# Reshaping an antibody against an AraC-like DNA-binding protein

Let us begin with an arginine, a long, positively charged side chain on one helix of our target, an AraC-like DNA-binding protein from Bacteroidota. Facing it in the model was an antibody Fv. Nothing here was measured: every structure and every outcome was a computed prediction.

The target: MHIDDIKAVYAIKSRLQLNLNEPPNIALLAKEAHMSAPKLRKLFKQTFGKGVFEYYQSTRMQEAAQLLKEKRLTVSEAGYRLGFTNLSHFSRVFEQYMGMKPKKYQSQQ

The starting design: VH: QVQLQQPGTDLVKPGASVKLSCKASGYTFTDYDMHWVKQRPGQGLEWIGNINPDIGISNQNEKFKNKATLTVDKSSSTAYMHLSSLTSEDSAVYYCAIDSFSEGYWGQGTTLTVSS VL: DIVMTQSQKFMSTSVGDRVSVTCKASQNVYGSLAWYQQKPGQSPKALIYSNNRRFSGVPDRFTGSGSGTDFTLTISDVQSEDLTEYFCEQSYGSTQTFGGGTKLEIK

In silico complex, binder last:
């Protein structure tokens, strides 16, 4: 893997962590990294062990868990902050990554 | 058990407004978005929008931005859809619906007829 | 908006057959695909959520499959009550959208 490719892929990772309320645009990210979309997908998965969207989604769910743990926000507020306009979708994704529904998760903290 | 109660029919004049209701029971009202769906006779389903009853924020199909306004009354566990400036194009069945984690529930629908 | 396309408006089948209804999304919907059944004069009934999970009380002859943009509802051992209309829906986008519907008819 070329050193410039490694630097570009880490920059993309950092960008995903800053924008948790918007889904990643692979074409735009590839353009910013000066590589093709297929190349970005390949190198990101090789480097971090998961695809760009999967990394983004897992990071969102870790942040959601932290917000619920702090008990400042309702489940609705946490989902909304992370860019979900469908509460059932948020709940299903959260359970996929965390093993339980967000309301139950919060009550156990 | 979950129920979404809608009036069966409503008849209105062109140019008028109507407020359609959806009374929820059998679950915690603020736990789920309330969705509204339009279906014209013999046609498919068209999503109008949803409202999060906990935070009062709605998200709507742009097509209905100037037609429909979604609200909730938490104290009565009732969702409302206000339709304005009615035309014959608004004659349809209007459903409210929630999708809980493992169960999807739809109201029986209100048949709205806009006629002179 | 994410366009949901059910390319076949009508499909002919027989009781006891296996039939597959297809749905194509204009972009990835990331696991936010549902299927509904609607009989004439009735409200839609939820069948499948999250691509392939059955709602409570839905018979196991209904199976959802697919990911990304290409989705299939498969009905094994078709019953007479299954000869009605099916819609897919995506809930990933800010505007949720339905497919145009596929009506199963007796051949």
């Amino acid at each position: 893997m070329h050193i410039d490719d490694i630097k570009a892929v880490y920059a993309i990772k950092s960008r995903l962590q800053l924008n948790l309320n918007e889904p990643p645009n692979i074409a735009l990210l590839a353009k910013e990294a000066h590589m093709s979309a297929p190349k970005l997908r390949k190198l990101f998965k090789q480097t971090f062990g998961k695809g760009v969207f999967e990394y983004y989604q897992s990071t969102r769910m870790q942040e959601a868990a932290q917000l619920l743990k702090e008990k400042r926000l309702t489940v609705s507020e946490a989902g909304y902050r992370l860019g979900f306009t469908n509460l059932s979708h948020f709940s299903r994704v959260f359970e996929q990554y965390m093993g339980m529904k967000p309301k139950k998760y919060q009550s156990q903290q | 058990q979950v129920q979404l109660q809608q009036p069966g029919t409503d008849l209105v004049k062109p140019g008028a407004s109507v407020k359609l209701s959806c009374k929820a029971s059998g679950y915690t009202f603020t736990d789920y978005d309330m969705h509204w769906v339009k279906q014209r006779p013999g046609q498919g389903l068209e999503w109008i929008g949803n409202i999060n009853p906990d935070i009062g924020i709605s998200n709507q199909n742009e097509k209905f931005k100037n037609k429909a306004t979604l609200t909730v009354d938490k104290s009565s566990s009732t969702a409302y859809m206000h339709l304005s400036s009615l035309t014959s194009e608004d004659s349809a069945v209007y459903y409210c619906a929630i999708d809980s984690f493992s169960e999807g529930y739809w109201g029986q629908g209100t048949t709205l007829t806009v006629s002179s | 908006d994410i366009v949901m396309t059910q390319s076949q408006k009508f499909m002919s089948t027989s009781v006891g057959d296996r039939v597959s209804v297809t749905c194509k999304a204009s972009q990835n919907v990331y696991g936010s695909l549902a299927w509904y059944q609607q009989k004439p004069g009735q409200s839609p009934k939820a069948l499948i959520y999250s691509n392939n999970r059955r709602f409570s009380g839905v018979p196991d002859r209904f199976t959802g499959s697919g990911s990304g943009t290409d989705f299939t509802l498969t009905i094994s051992d078709v019953q007479s009550e299954d000869l009605t209309e099916y819609f897919c829906e995506q809930s990933y986008g800010s505007t949720q959208t339905f497919g145009g519907g596929t009506k199963l008819e007796i051949k």

Numbering ran sequentially along each chain, without an antibody scheme. Our arginine, target R92, formed a salt bridge with VH D99 and lay against VL Y49. Nearby, VH D33 and N50 hydrogen-bonded to the target backbone at L87 and T85, respectively. VH I55 and I57 rested on target Y80, while VL Y30 and Y92 met target F53.

A script chose the mutations. Each mutant was built on the running best, initially the starting design, and compared with it.

## VH I57F

We started in CDR-H2, where VH I57 leaned on target Y80, with a change to phenylalanine. The mutant ranked worse and was dropped. It had no reliable pose, so contacts could not explain why the ring fared poorly in this setting.

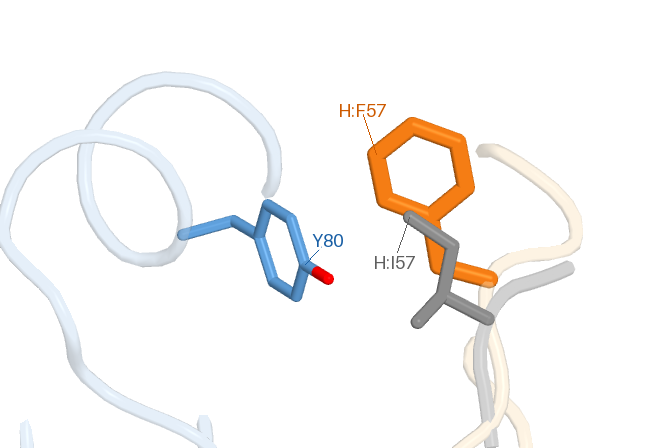
VH I57F beside target Y80, with the old side chain gray, the new one orange and the target blue. These views use one predicted model apiece and draw its polar contacts as dashes; the description keeps to bonds found in a majority of the models.

## VH F101Q + VL S91V

VH F101, in CDR-H3, lay against target E95 and K101 and became glutamine. VL S91, in CDR-L3, only grazed target N86 and H89 and became valine.

Predicted affinity rose sharply, making this the running best. VH Q101 settled against target S88 and R92, with a backbone hydrogen bond to the arginine. VL V91 made both packing contact and a backbone hydrogen bond with target H89, and VL Q96 gained a hydrogen bond to target N86. Both loops apparently fitted the helix better, though this mutant could not divide the credit.

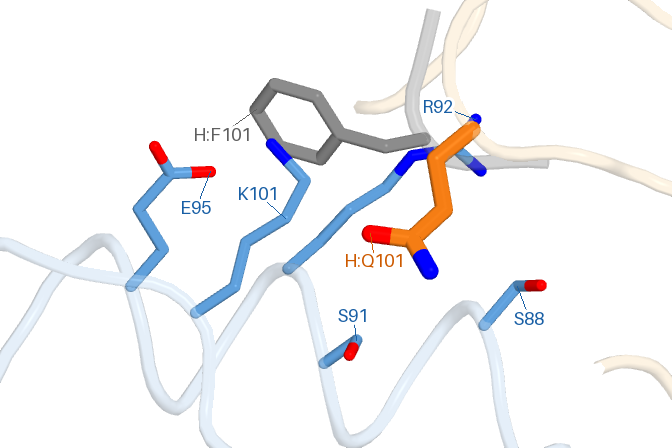
VH F101Q with target S88, S91, R92, E95 and K101.

## VL Y30I + F55W

Next, isoleucine replaced VL Y30, which rested on target F53, and tryptophan replaced VL F55, which brushed target R92. The pair was predicted to weaken binding greatly and was discarded. No dependable pose emerged. Losing an aromatic partner for target F53 may have hurt, as may extra bulk near the arginine.

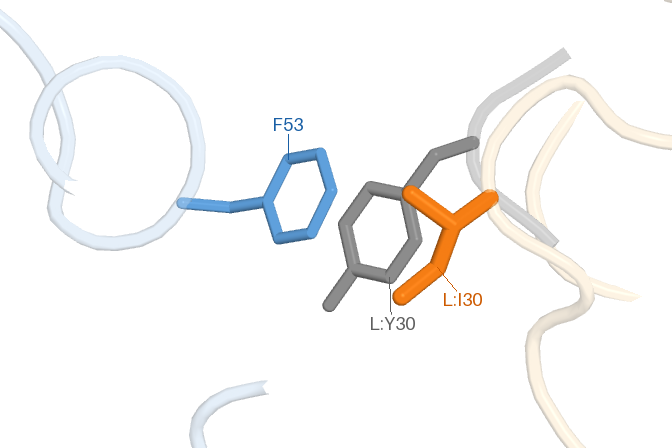
VL Y30I beside target F53.

## VH I55T

In the running best, VH I55 lay across target S76, E77 and Y80. What did threonine do there? It ranked far worse, and isoleucine stayed. The complex could not be modelled with confidence, but a smaller, more polar side chain plausibly covered the tyrosine ring less well.

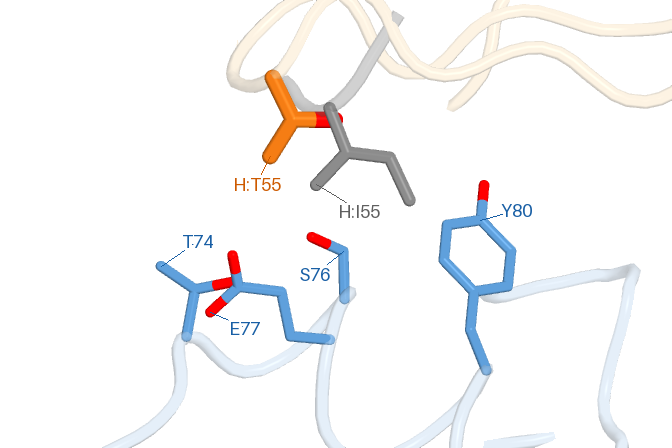
VH I55T with target T74, S76, E77 and Y80.

## VL Y92F

This mutation removed just the hydroxyl from VL Y92, a CDR-L3 neighbour of target F53. It was predicted to boost binding and joined the running best. VL F92 kept that contact and also reached target P23. A proline and a phenylalanine offer a largely nonpolar surface, which probably suited a side chain with no polar tip to satisfy.

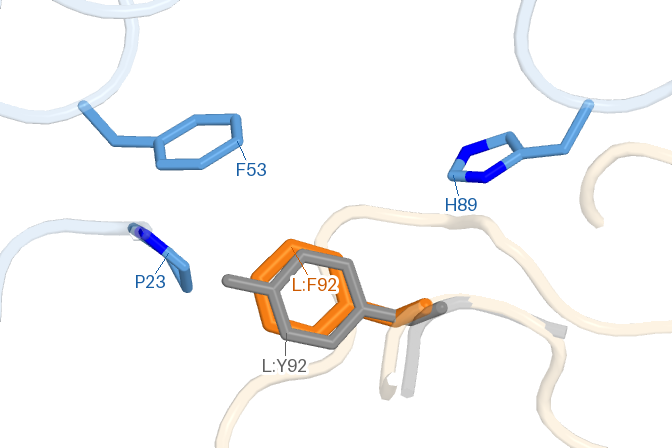
VL Y92F with target P23, F53 and H89.

## VL S32N + V91L

Now consider target H89. VL S32 and V91 both touched it and hydrogen-bonded with it, and here they grew to asparagine and leucine. Predicted affinity fell steeply, so neither was kept.

VL N32 found no stable contact, and VL L91 merely skimmed target R92. The VH contacts shifted too: N50 lost its bond to target T85 and Q101 left target S88, while N59 bonded to target T85 and D31 met target K103. One or both larger side chains may have pushed the antibody out of register.

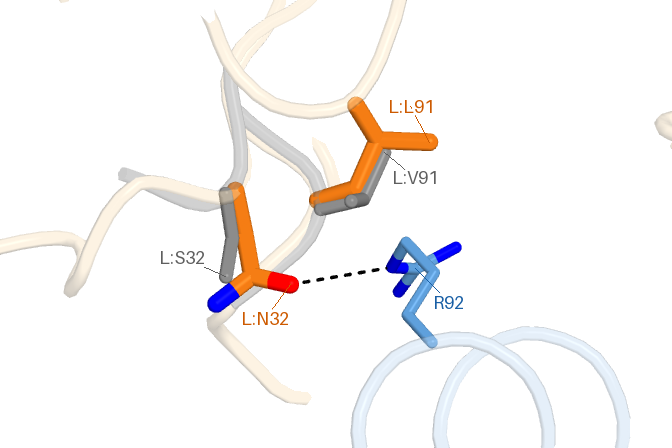
VL S32N + V91L near target R92, with the old binder laid onto the new pose.

## VL F92I

VL F92, lying against target P23 and F53, was exchanged for isoleucine. The ranking hardly moved, and phenylalanine remained. VL I92 made only glancing contact with target F53 and H89, suggesting that nonpolar character mattered more here than the ring or its reach to the proline.

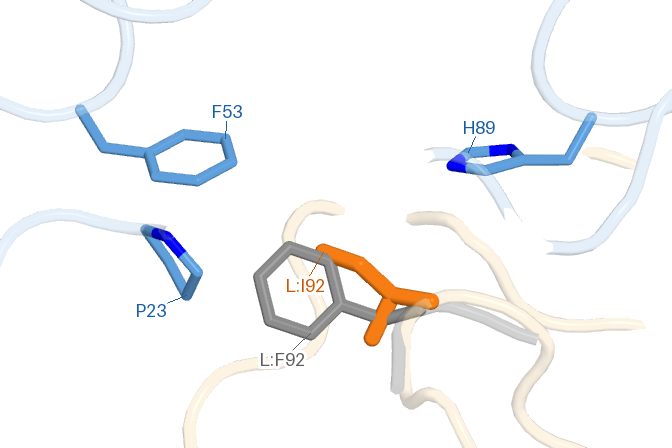
VL F92I with target P23, F53 and H89.

## VL Y49W

Back at our arginine, the framework residue VL Y49, which flanked target R92, became tryptophan. This was predicted to diminish binding severely, and tyrosine was retained. VL W49 still touched the arginine, but VH Q101 no longer packed against target S88 or R92. The larger ring seemed to keep its own contact at the other chain's expense.

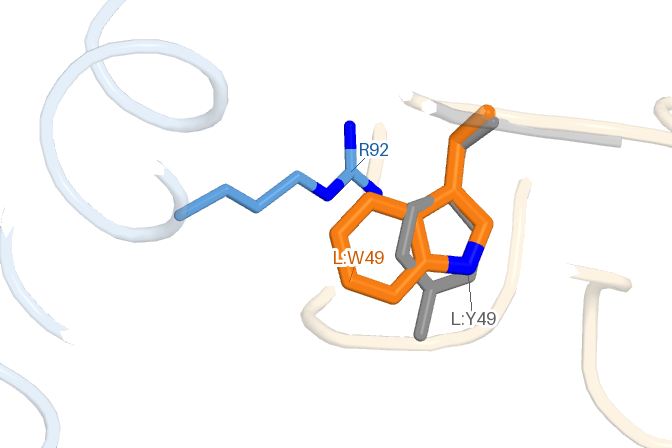
VL Y49W beside target R92.

## VH I57L + VL V91T

Leucine replaced VH I57 against target Y80, while threonine replaced VL V91 against target H89. The mutant ranked far worse and was set aside.

VH L57 still met target Y80, but VL T91 scarcely reached target N86 and H89. VL Q96 lost its bond to target N86, and VH Q101 traded packing on target S88 for K101. Threonine has valine's shape with a hydroxyl for one methyl, so polarity was a suspect, although the leucine could not be cleared.

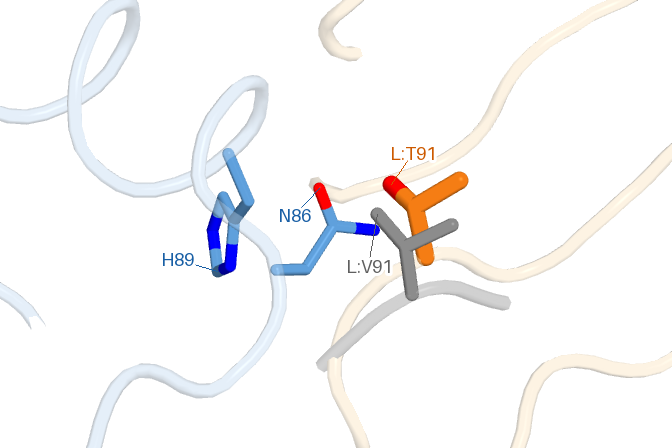
VL V91T with target N86 and H89.

## VL V91S

Here VL V91, the partner of target H89, went back to serine with nothing else changed. Predicted affinity fell a long way, and valine stayed. VL S91 hydrogen-bonded to target R92 instead, while VH Q101 lost its packing on the helix and VL Q96 its bond to target N86. This mutant isolated the valine's importance: its compact, nonpolar side chain likely helped seat both CDR3 loops.

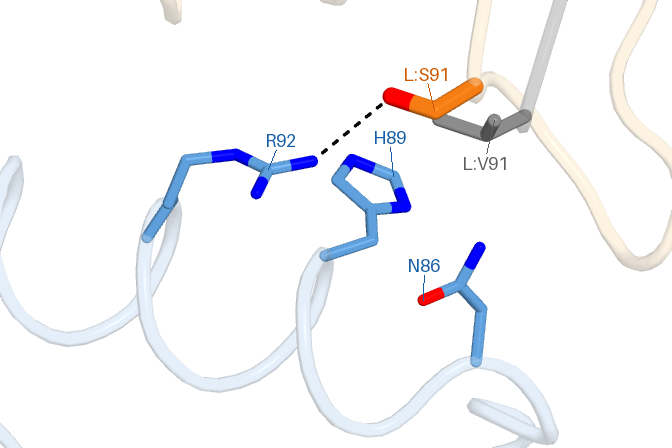
VL V91S with target N86, H89 and R92.

## VH H35T

VH H35, in CDR-H1, had only a faint contact with target N86 before becoming threonine. Predicted binding was essentially unchanged, as was the running best. VH T35 had no lasting contact with the target, so the histidine's light touch probably contributed little.

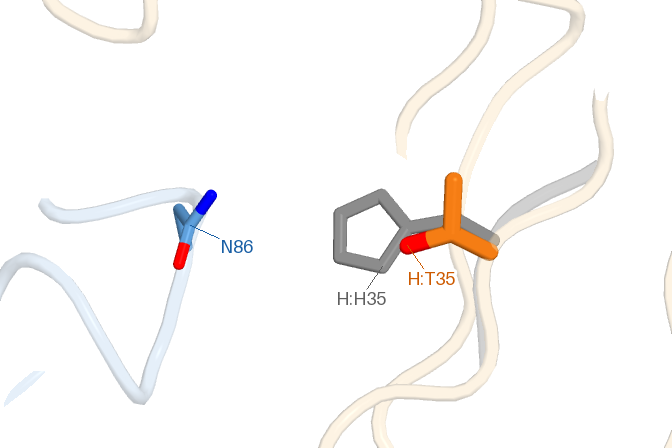
VH H35T near target N86.

## VL Q96D

Target N86 also had a hydrogen bond with VL Q96, which now became aspartate. The mutation was predicted to weaken binding markedly and was not carried forward.

VL D96 hardly reached the asparagine. VH N50 lost its bond to target T85, and VH Q101 loosened from target S88 and R92. New hydrogen bonding from VH N59 to target T85 and a salt bridge from VL R53 to target E95 did not compensate. Aspartate, shorter and unable to donate a side-chain hydrogen bond, was presumably a poor substitute for the amide.

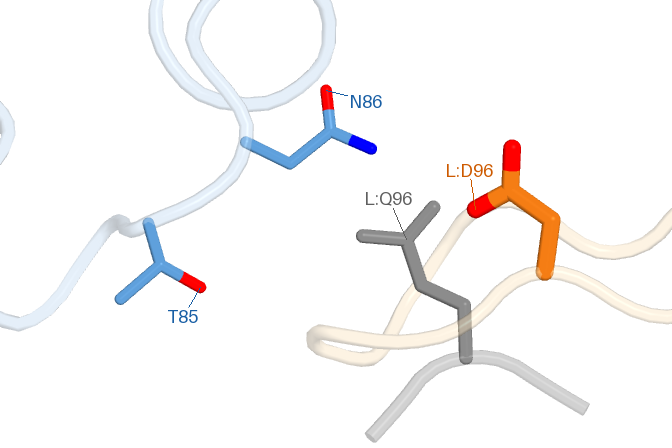
VL Q96D with target T85 and N86.

## VL Q96K

And what about a positive charge? Lysine replaced the same VL glutamine that bonded to target N86. It ranked far worse than the running best and was rejected. There was no trustworthy pose to inspect, but with both charges disfavored, the site appeared to prefer a neutral amide.

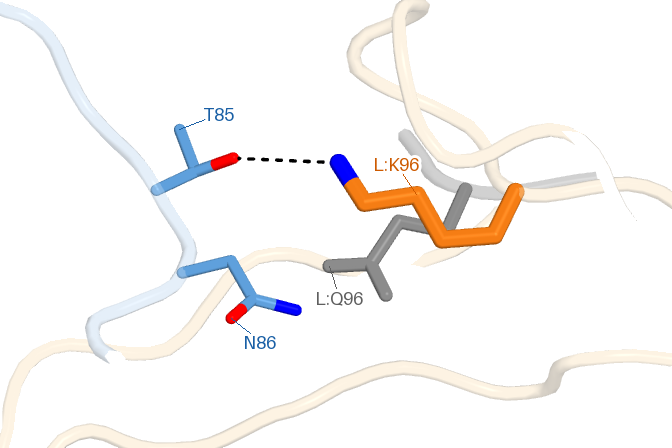
VL Q96K with target T85 and N86.

## VL G93H + S94R

VL G93 lightly touched target T85, and VL S94 made a backbone hydrogen bond to it. With histidine and arginine in their places, predicted affinity fell, and the running best stood. VL H93 still only brushed the threonine, while VL R94 lay against it without the hydrogen bond. Losing that bond or glycine's flexibility could have been responsible.

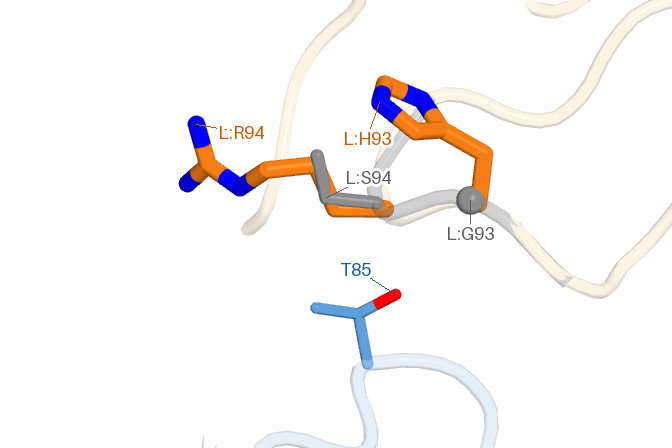
VL G93H + S94R beside target T85.

## VH D33I

In CDR-H1, VH D33 touched target L87 and hydrogen-bonded to its backbone. Isoleucine at this position was predicted to diminish binding greatly and was not kept. The pose was uncertain, but a hydrocarbon side chain cannot accept a hydrogen bond, so the target backbone may have been left without a partner.

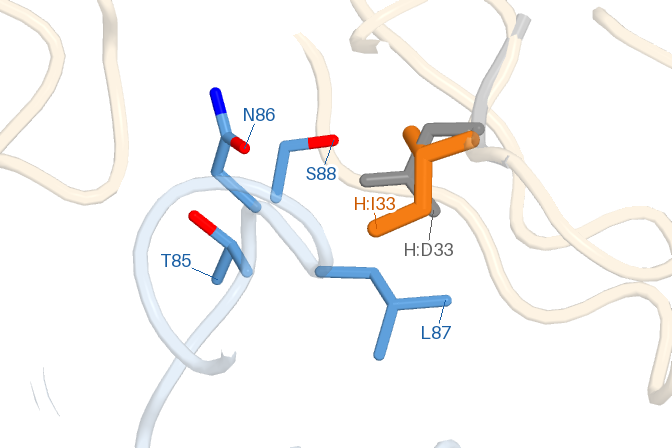
VH D33I laid onto the earlier design's pose, with target T85, N86, L87 and S88.

## VH D33E

The same VH aspartate, bonded to the backbone of target L87, was then lengthened to glutamate. This was predicted to strengthen binding, and it became the running best.

VH E33 preserved the backbone bond, added a hydrogen bond to target Y80, and nestled against target Y80, N86 and L87. VH N52 also bonded to that tyrosine, although VH D54 let go of target T74 and S76. The extra methylene probably let the carboxylate bridge backbone and tyrosine, outweighing that loss.

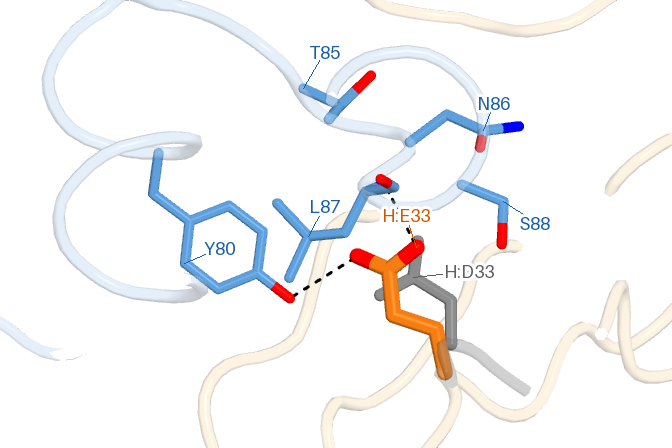
VH D33E with target Y80, T85, N86, L87 and S88.

## VH I57F, with VH E33 in place

VH I57 still rested on target Y80 when phenylalanine was tried again. This time the mutant ranked about level with the running best, which kept isoleucine. VH F57 lay against the same tyrosine. Notice that this mutation had ranked worse in the starting design; the intervening changes may have made the interface more tolerant.

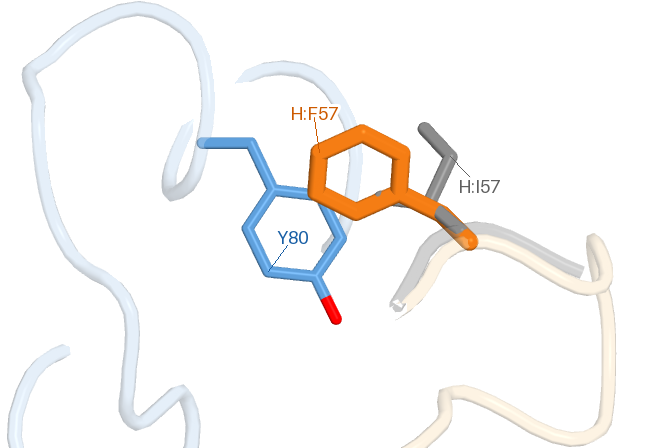
VH I57F beside target Y80.

## VH E33K

VH E33, which linked target Y80 with the backbone of target L87, had its charge reversed to lysine. Predicted affinity fell sharply, and glutamate stayed. No convincing pose was found. Like isoleucine, lysine offered no side-chain acceptor for the backbone, suggesting that length helped only with the carboxylate attached.

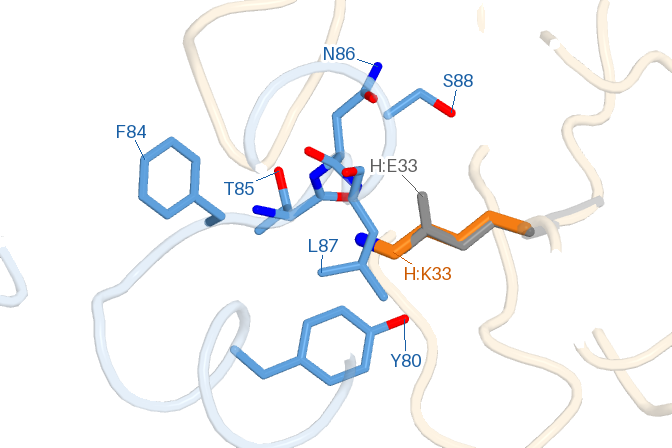
VH E33K laid onto the earlier design's pose, with target Y80 and F84 through S88.

## VH D33E + F101Q with VL S91V + Y92F

That brings us to the overall best design, which carried these four mutations, ranked far better than the start and had a confidently predicted interface.

Its sequence: VH: QVQLQQPGTDLVKPGASVKLSCKASGYTFTDYEMHWVKQRPGQGLEWIGNINPDIGISNQNEKFKNKATLTVDKSSSTAYMHLSSLTSEDSAVYYCAIDSQSEGYWGQGTTLTVSS VL: DIVMTQSQKFMSTSVGDRVSVTCKASQNVYGSLAWYQQKPGQSPKALIYSNNRRFSGVPDRFTGSGSGTDFTLTISDVQSEDLTEYFCEQVFGSTQTFGGGTKLEIK

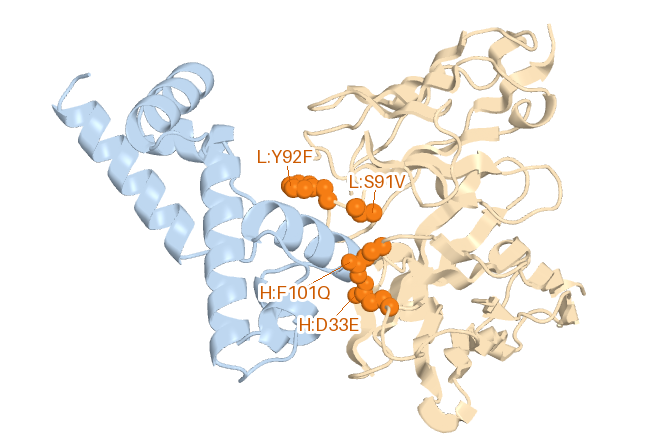
The whole final complex, with the target pale blue, the binder pale orange and the side chains that differ from the start as orange spheres.

So what did this target want? Around target Y80 and T85 to L87, the predictions favored well-placed polar groups: a carboxylate at VH 33, preferably glutamate, and a neutral glutamine at VL 96 facing target N86. They also favored nonpolar cover for that tyrosine, with isoleucine at VH 55 and some context-dependent latitude at VH 57.

Along the helix, they favored valine at VL 91 against target H89, with a small serine at VL 32. Our arginine was held by VH D99, VL Y49 and VH Q101; that glutamine also bonded to target S91 and K101 in the final model, though it was never tested alone. Near target F53, a nonpolar side chain was preferred at VL 92, alongside the retained VL Y30.

The predictions argued against a hydrophobic or positive residue at VH 33, either charge at VL 96, a small polar residue at VH 55 or VL 91, and tryptophan at VL 49. Above all, they favored side chains that made their own contacts while leaving both CDR3 loops seated on the target.